# Substitutions in a minibinder against a bacterial universal stress protein

The binder covers a surface of a bacterial universal stress protein made of a β-strand near the C-terminus, neighbouring helices and the N-terminal end.

Target: MSIQIILVPIDFSENSQVAFEAAHDLALQLGAKLCALHVQDESTLRIAIKEDLLGQCSTDEEVQAAVERLTEERFSKLLSSADISKVAIEHTSRRGDSDREIVAYAREIEADMVVMGRRGASIISTVLGSVTESVIKKSPCPVLVVRLEHKKQQ

Starting binder, 88 residues: PYFKEGAGSLKDLVEKAMAPIDADPKPFTSASILADLKTGAKARVINNYKDGDKEISLDQLYRFKDGELTLLSEKFVSAEEAARLRAQ

Here is the predicted structure of the unmutated complex.
């Protein structure tokens, strides 16, 4: 079996950053392409509100453009830590239900593996993130679940 | 690097996750890998199956050592127990 395409869903949380780092290291060691997907959902909008990016918007189209701009800024920051000379990296965004869009994209690109964190951005979510659990049940390929380090003891 | 040496061991885990038990009928639905590859020496592969109306999972626990995987335990568990294992 050859691992050529690794999908890493991104919600710009600490958990997804750890997942990205893991996926990048795998892609580097295996010679695989890394595909990063962000699904624009309530958490993306919440960030835009917190950063006061929507106060100037008066139409749905203007809100959508602001969210797209925020998404590209966050991807630029995430990707600045990657070695793009050694790993082929693509990124894209979708709108919709996160679990549905992740599974659909995995099928579209024929991903060999999905790399996800245990939890997403929501601090109120269950012990296992609901998006992660749903993707595991529906994914066309294995899902590697990556853990954020807990409290350090030394 | 997030991973120490041994990306080959991860490839082997993915292969195991994609090599379902070929029961009649073909009940395989999904797989997950829980690996603490940065700090731990163990990985867990959970393969999910649908048997009629019921969901059941095969839980396989492996140890990494010297670039090799050793199967430590293997058992069928309920879907509820599989979810609990993934949440740990």
């Amino acid at each position: 079996m050859s691992i050529q395409i690794i999908l890493v869903p991104i919600d710009f949380s600490e958990n997804s950053q750890v997942a990205f780092e893991a996926a990048h290291d795998l892609a580097l060691q295996l010679g695989a392409k890394l595909c990063a997907l962000h699904v624009q959902d309530e958490s993306t909008l919440r960030i835009a509100i917190k950063e006061d990016l929507l106060g100037q918007c008066s139409t749905d189209e203007e809100v959508q453009a602001a969210v797209e701009r925020l998404t590209e800024e966050r991807f630029s920051k995430l990707l600045s830590s990657a070695d793009i000379s050694k790993v082929a990296i693509e990124h894209t965004s979708r709108r919709g239900d996160s679990d549905r869009e992740i599974v659909a994209y995995a099928r579209e690109i024929e991903a060999d593996m999905v790399v996800m964190g245990r939890r997403g951005a929501s601090i109120i979510s269950t012990v296992l993130g609901s998006v992660t659990e749903s993707v595991i049940k529906k994914s066309p390929c294995p899902v590697l679940v990556v853990r954020l380090e807990h409290k350090k003891q030394q | 690097p997030y991973f120490k040496e041994g990306a080959g061991s991860l490839k082997d885990l993915v292969e195991k996750a994609m090599a379902p038990i070929d029961a009649d009928p073909k009940p395989f639905t999904s797989a997950s890998i829980l690996a603490d590859l940065k700090t731990g020496a163990k990985a867990r592969v959970i393969n999910n199956y649908k048997d009629g109306d019921k969901e059941i999972s095969l839980d396989q626990l492996y140890r990494f050592k010297d670039g090799e995987l050793t199967l430590l335990s293997e058992k069928f568990v309920s879907a509820e127990e599989a979810a609990r294992l993934r949440a740990q």

All structures and outcomes here are computed predictions, and none is an experimental measurement.

Each mutant is built from and compared with the reference, the best design so far, initially the starting binder. Residues belong to the binder unless marked as the target's.

## Mutant 1

K4→E, K11→R, S32→A and A35→G give a large predicted loss. E4 gains a backbone hydrogen bond to target Q29, and R11 only grazes the target, as lysine did. A32 gives up serine's packing against target I136, and L10 leaves target L144. Glycine may also loosen strand 1, but no substitution is isolated.

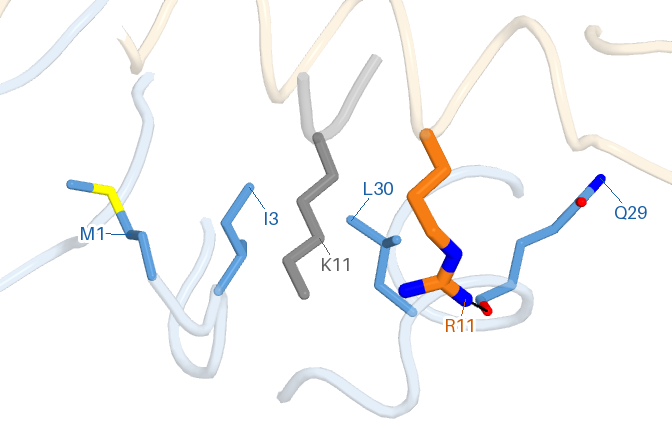
K11→R beside target M1, I3, Q29 and L30, with the old side chain gray, the new one orange and target residues blue. The close-ups each come from a single predicted structure, whose polar contacts are dashed; only those that persist from model to model count as bonds in the text.

## Mutant 2

With R86→V, predicted binding is weaker. Arginine in helix 2 rests against target I136, which the shorter valine hardly reaches. The binder shifts, and V14 trades target M1 and I3 for target L26.

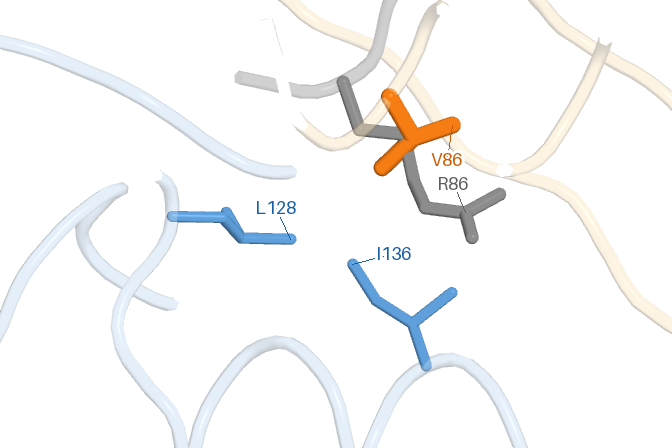
R86→V with target L128 and I136.

## Mutant 3

A87→I reduces predicted binding. Position 87 keeps its backbone hydrogen bond to target R118, but neighbouring Q88 loses its own. A branched side chain may disturb the end of helix 2.

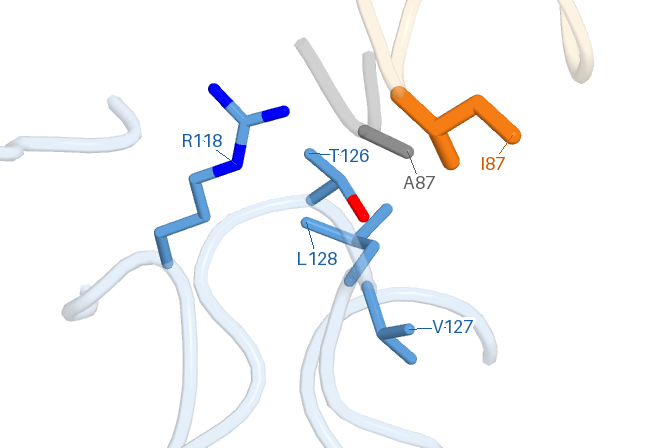
A87→I with target R118, T126, V127 and L128.

## Mutant 4

Predicted binding is much weaker with Y2→I, F3→M and L58→N. No reliable placement emerges, so the new contacts are unknown. The original aromatic rings cover target A22 and L26, while L58 has no consistent target contact. Either lost packing or a disturbed fold could be responsible.

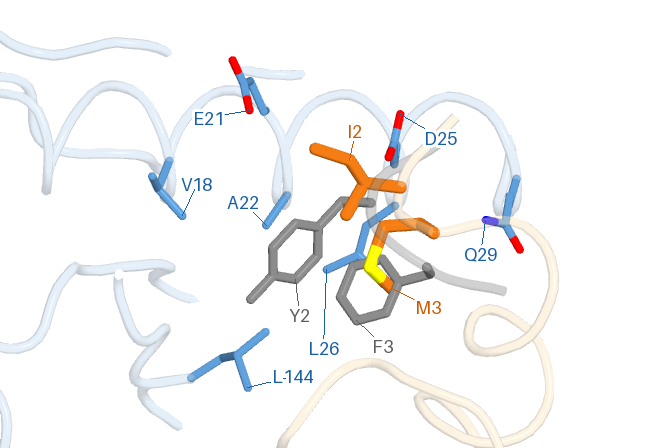
Y2→I and F3→M, laid onto the reference pose, near target A22, D25 and L26.

## Mutant 5

F3→M, S32→D, I33→V and R86→T bring a large predicted loss, and the binder's position is uncertain. In the reference, I33 pairs with the target strand and lies against target L144. Valine offers less surface there, and D32 could put charge beside hydrophobic target I136, but these effects cannot be separated.

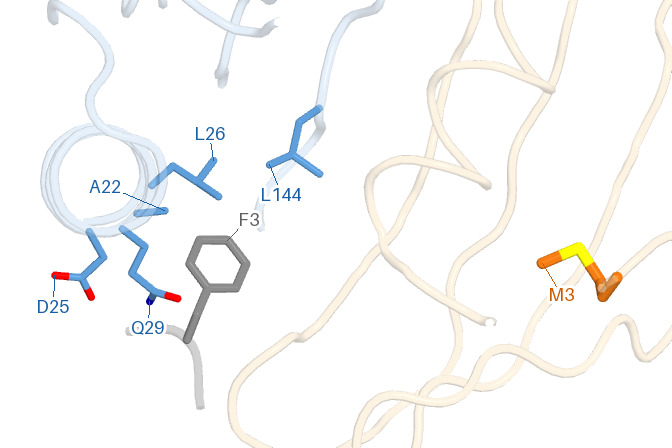
F3→M, laid onto the reference pose, near target A22, L26 and L144.

## Mutant 6

With P1→K, L10→F, M18→I and I33→V, predicted binding is greatly reduced. No dependable pose is found. L10, M18 and I33 normally cover hydrophobic target L26, M1, P142 and L144, so reshaping them together may spoil the fit.

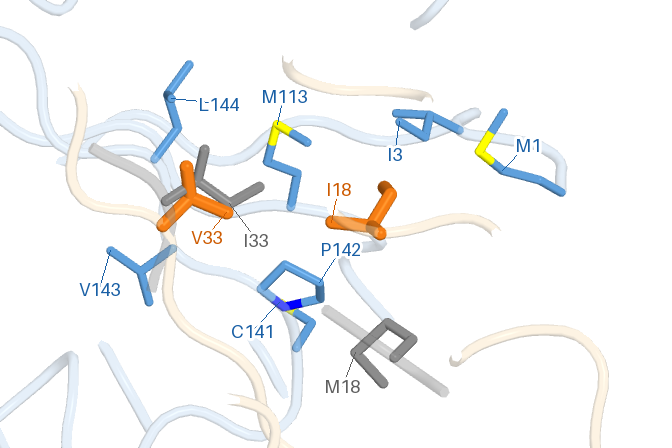
I33→V and M18→I with target M1, M113, P142 and L144.

## Mutant 7

R86→Y produces a large predicted loss. Tyrosine exchanges target I136 for target L128 and makes a backbone hydrogen bond to target R118. The binder moves, pulling V14 off target M1 and I3, and A17 off target P142. As with valine, a less flexible side chain may fit this site poorly.

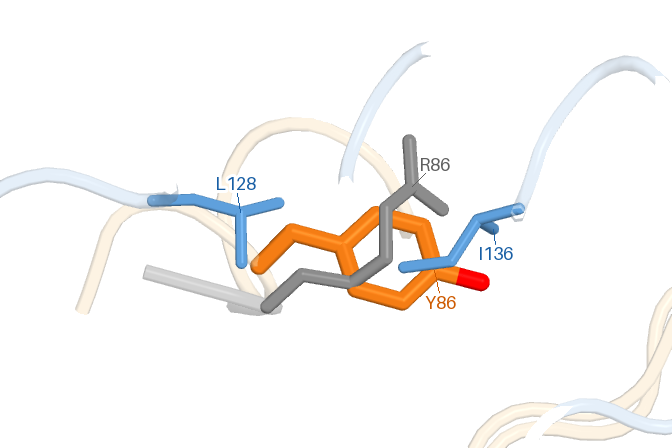
R86→Y with target L128 and I136.

## Mutant 8

Predicted binding is weaker with A87→W. The ring reaches target L128, but the backbone hydrogen bond to target R118 disappears. The pose changes, breaking S30's hydrogen bond to target I136. With the isoleucine result, this suggests little tolerance for bulk here.

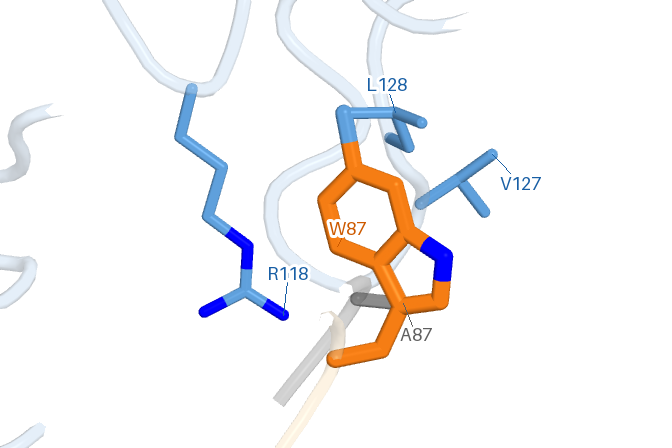
A87→W with target R118, V127 and L128.

## Mutant 9

A35→V gives a large predicted gain. Alanine only skims target L144 and V145, whereas V35 forms backbone hydrogen bonds with target V145 and R147, extending the pairing between strands. Valine favors β structure, which plausibly holds the backbone in position. The binder resettles, bringing L10 against target A22 and letting Y2 hydrogen-bond to the backbone of target E21 and A22. This mutant becomes the reference.

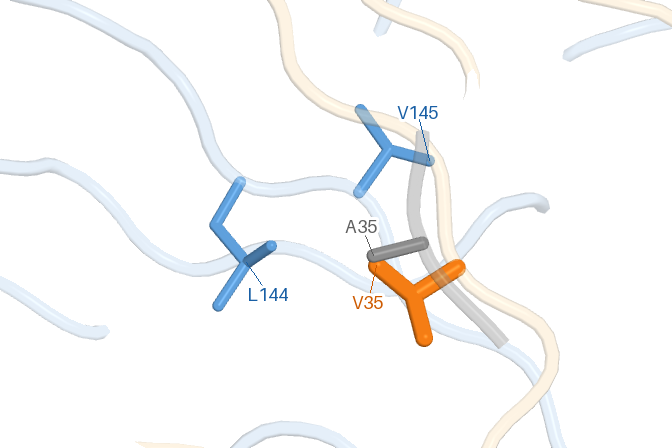
A35→V with target L144 and V145.

## Mutant 10

K38→N leaves predicted binding essentially unchanged. This loop position keeps touching target L148 and adds a hydrogen bond to the backbone of target E149, perhaps worth little where water competes. The reference keeps K38.

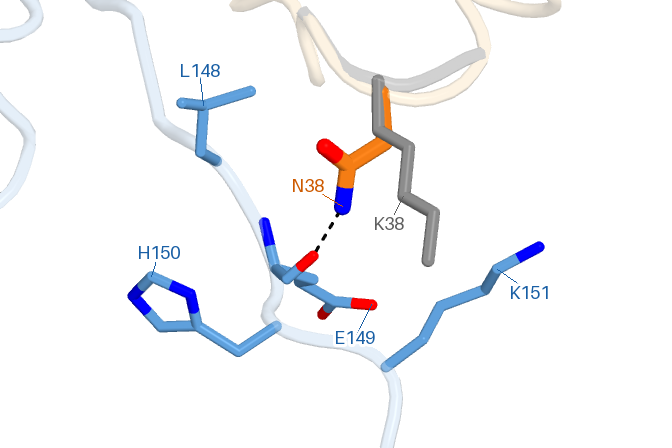
K38→N with target L148, E149, H150 and K151.

## Mutant 11

V14→S, E15→V, M18→Q and Q88→N make predicted binding much weaker. S14 loses valine's packing against target L26, M113 and L144, V15 leaves target L30, and Q18 keeps target P142 but loses target M113. N88 preserves the backbone hydrogen bonds, so helix 1's lost hydrophobic surface is the likelier cause.

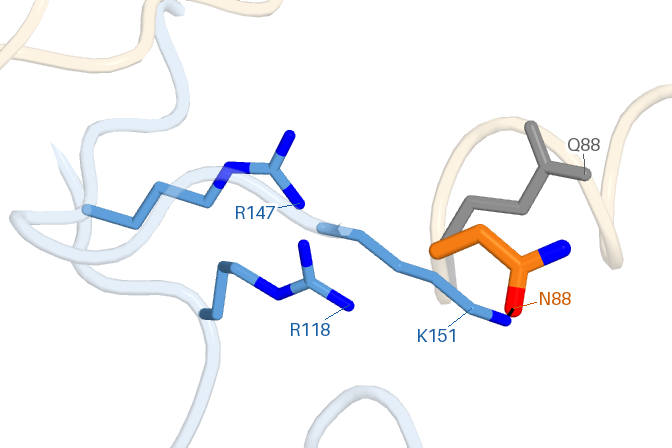
Q88→N with target R118, R147 and K151.

## Mutant 12

A large predicted loss follows L34→V, D36→W, R86→M and A87→Q. V34 retreats from target V145, and W36 touches target R147 without aspartate's salt bridge. M86 loses arginine's packing and its salt bridge to target E133. Q87 gains a backbone hydrogen bond to target R118, apparently too little to compensate.

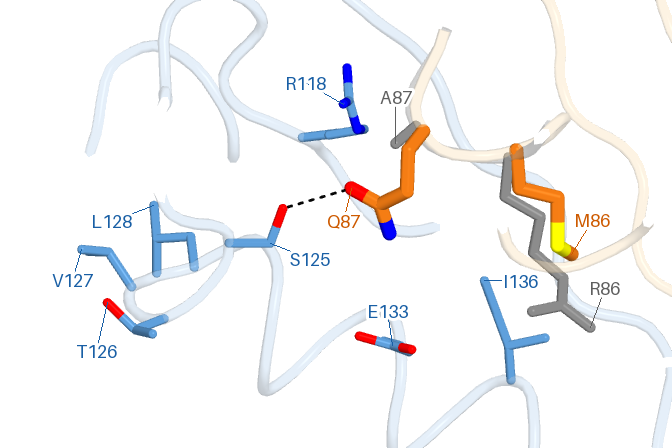
A87→Q and R86→M near target R118, L128, E133 and I136.

## Mutant 13

D36→A sharply reduces predicted binding. Alanine touches target E149 but gives up the packing and salt bridge with target R147, and Q88 loses its backbone hydrogen bond to that arginine. Aspartate appears to help secure this end of strand 1.

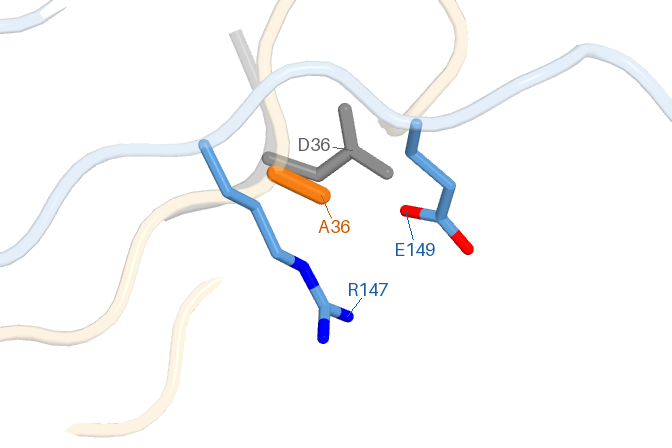
D36→A with target R147 and E149.

## Mutant 14

With R86→M alone, predicted binding is about the same. Methionine loses the salt bridge to target E133 and contact with target I136, but lies against target L128 and V145. A long, flexible side chain seems sufficient in this reference, so R86→M alone does not explain mutant 12. R86 stays.

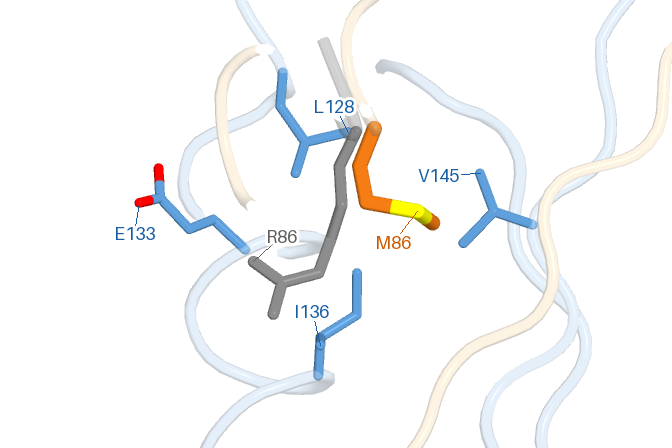
R86→M with target L128, E133, I136 and V145.

## Mutant 15

Predicted binding is far weaker with K11→E, S32→D and L37→M, and no trustworthy pose results. In the reference, K11 lies along target Q29 and L30, S32 meets target I136, and L37 fits against target A22, V146 and R147. S32→D also appears in mutant 5, making it a suspect, though it is never tested alone.

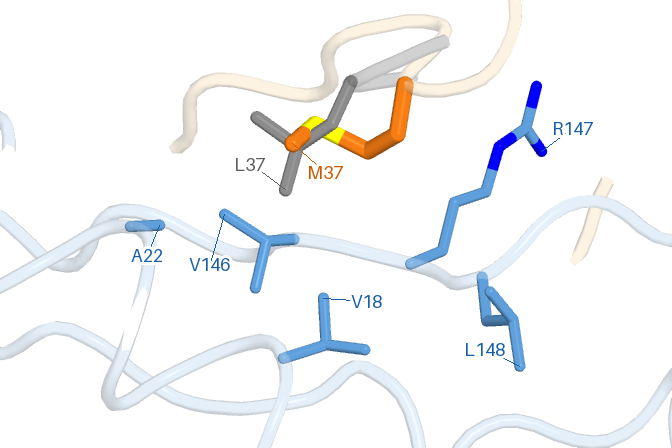
L37→M with target V18, A22, V146, R147 and L148.

## Mutant 16

L10→F gives a predicted loss. The ring keeps target L26 and reaches target M113 and L144, but leaves target A22. Y2 loses its hydrogen bonds to target E21 and A22, suggesting that the extra bulk displaces the N-terminal loop.

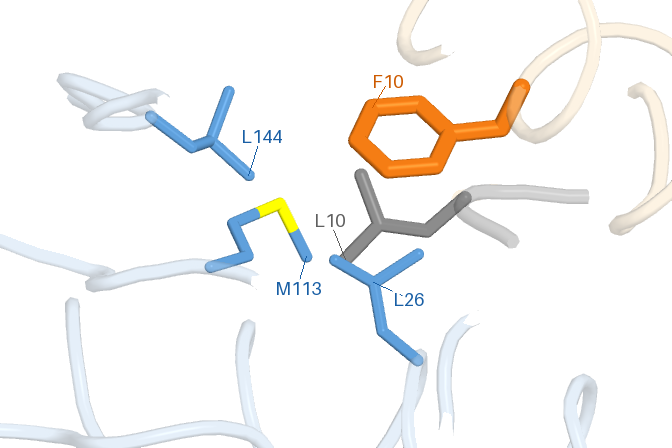
L10→F near target L26, M113 and L144, with the old binder laid onto the new pose.

## Mutant 17

M18→Y, A19→Y and P20→A improve predicted binding. Y18 retains target M113 and P142, adds target I3 and hydrogen-bonds to the backbone of target D112. Positions 19 and 20 have no lasting target contact, but removing proline may steady helix 1, where I21 now meets target P142. Credit cannot be divided, and all three enter the reference.

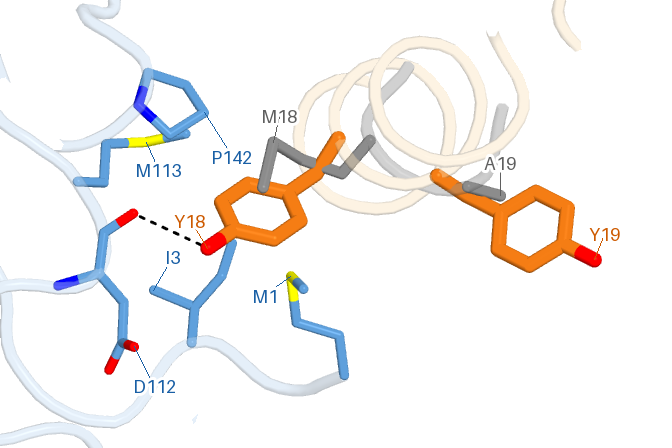
M18→Y and A19→Y with target M1, I3, D112, M113 and P142.

## Mutant 18

With Y18→M, L34→T, I46→N and E55→D, predicted binding is stronger. M18 loses the hydrogen bond but covers target M1, I3, M113 and P142, so tyrosine is not essential. Strand-favoring T34 keeps contact with target V145, and N46 stays outside the interface. D55 forms a salt bridge with target K137 that glutamate lacked, a plausible but unisolated contribution. D36 loses its salt bridge to target R147, which is therefore dispensable in this setting. All four substitutions are kept.

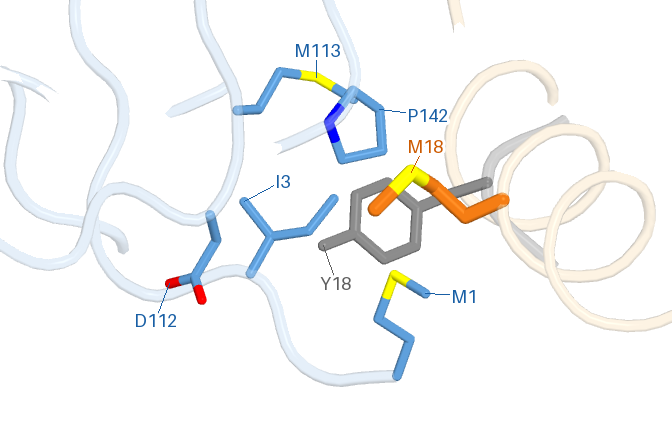
Y18→M with target M1, I3, D112, M113 and P142.

## The final design

Mutant 18 is the best overall, with a confidently modelled interface and much stronger predicted binding than the start. It carries A19→Y, P20→A, L34→T, A35→V, I46→N and E55→D.

Final binder: PYFKEGAGSLKDLVEKAMYAIDADPKPFTSASITVDLKTGAKARVNNNYKDGDKDISLDQLYRFKDGELTLLSEKFVSAEEAARLRAQ

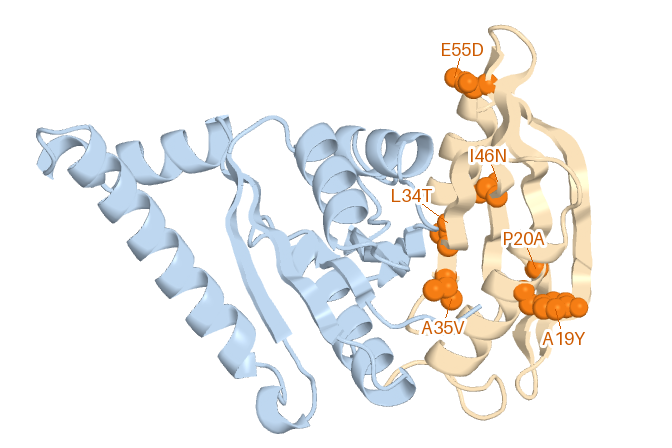
The final complex, with the target pale blue, the binder pale orange and side chains that differ from the start as orange spheres.

## What this target wants

The predictions favor a strand that pairs with target V143, V145 and R147 through binder positions 31, 33, 35 and 37. Strand-forming valine at 35 is the only substitution to give a predicted gain alone.

Beside that strand, they favor hydrophobic L10, V14 and M18 over target L26, M113, P142 and L144, with Y2 against target A22. At the margins, they favor keeping D36, although its salt bridge does not persist, and the best design pairs D55 with target K137. Position 86 suits a long, flexible arginine or methionine.

They disfavor phenylalanine at 10, alanine at 36, valine or tyrosine at 86, and bulky hydrophobic residues at 87. Polar residues at 14 and 18 and aspartate at 32 also look unfavorable, though that evidence comes only from combined substitutions.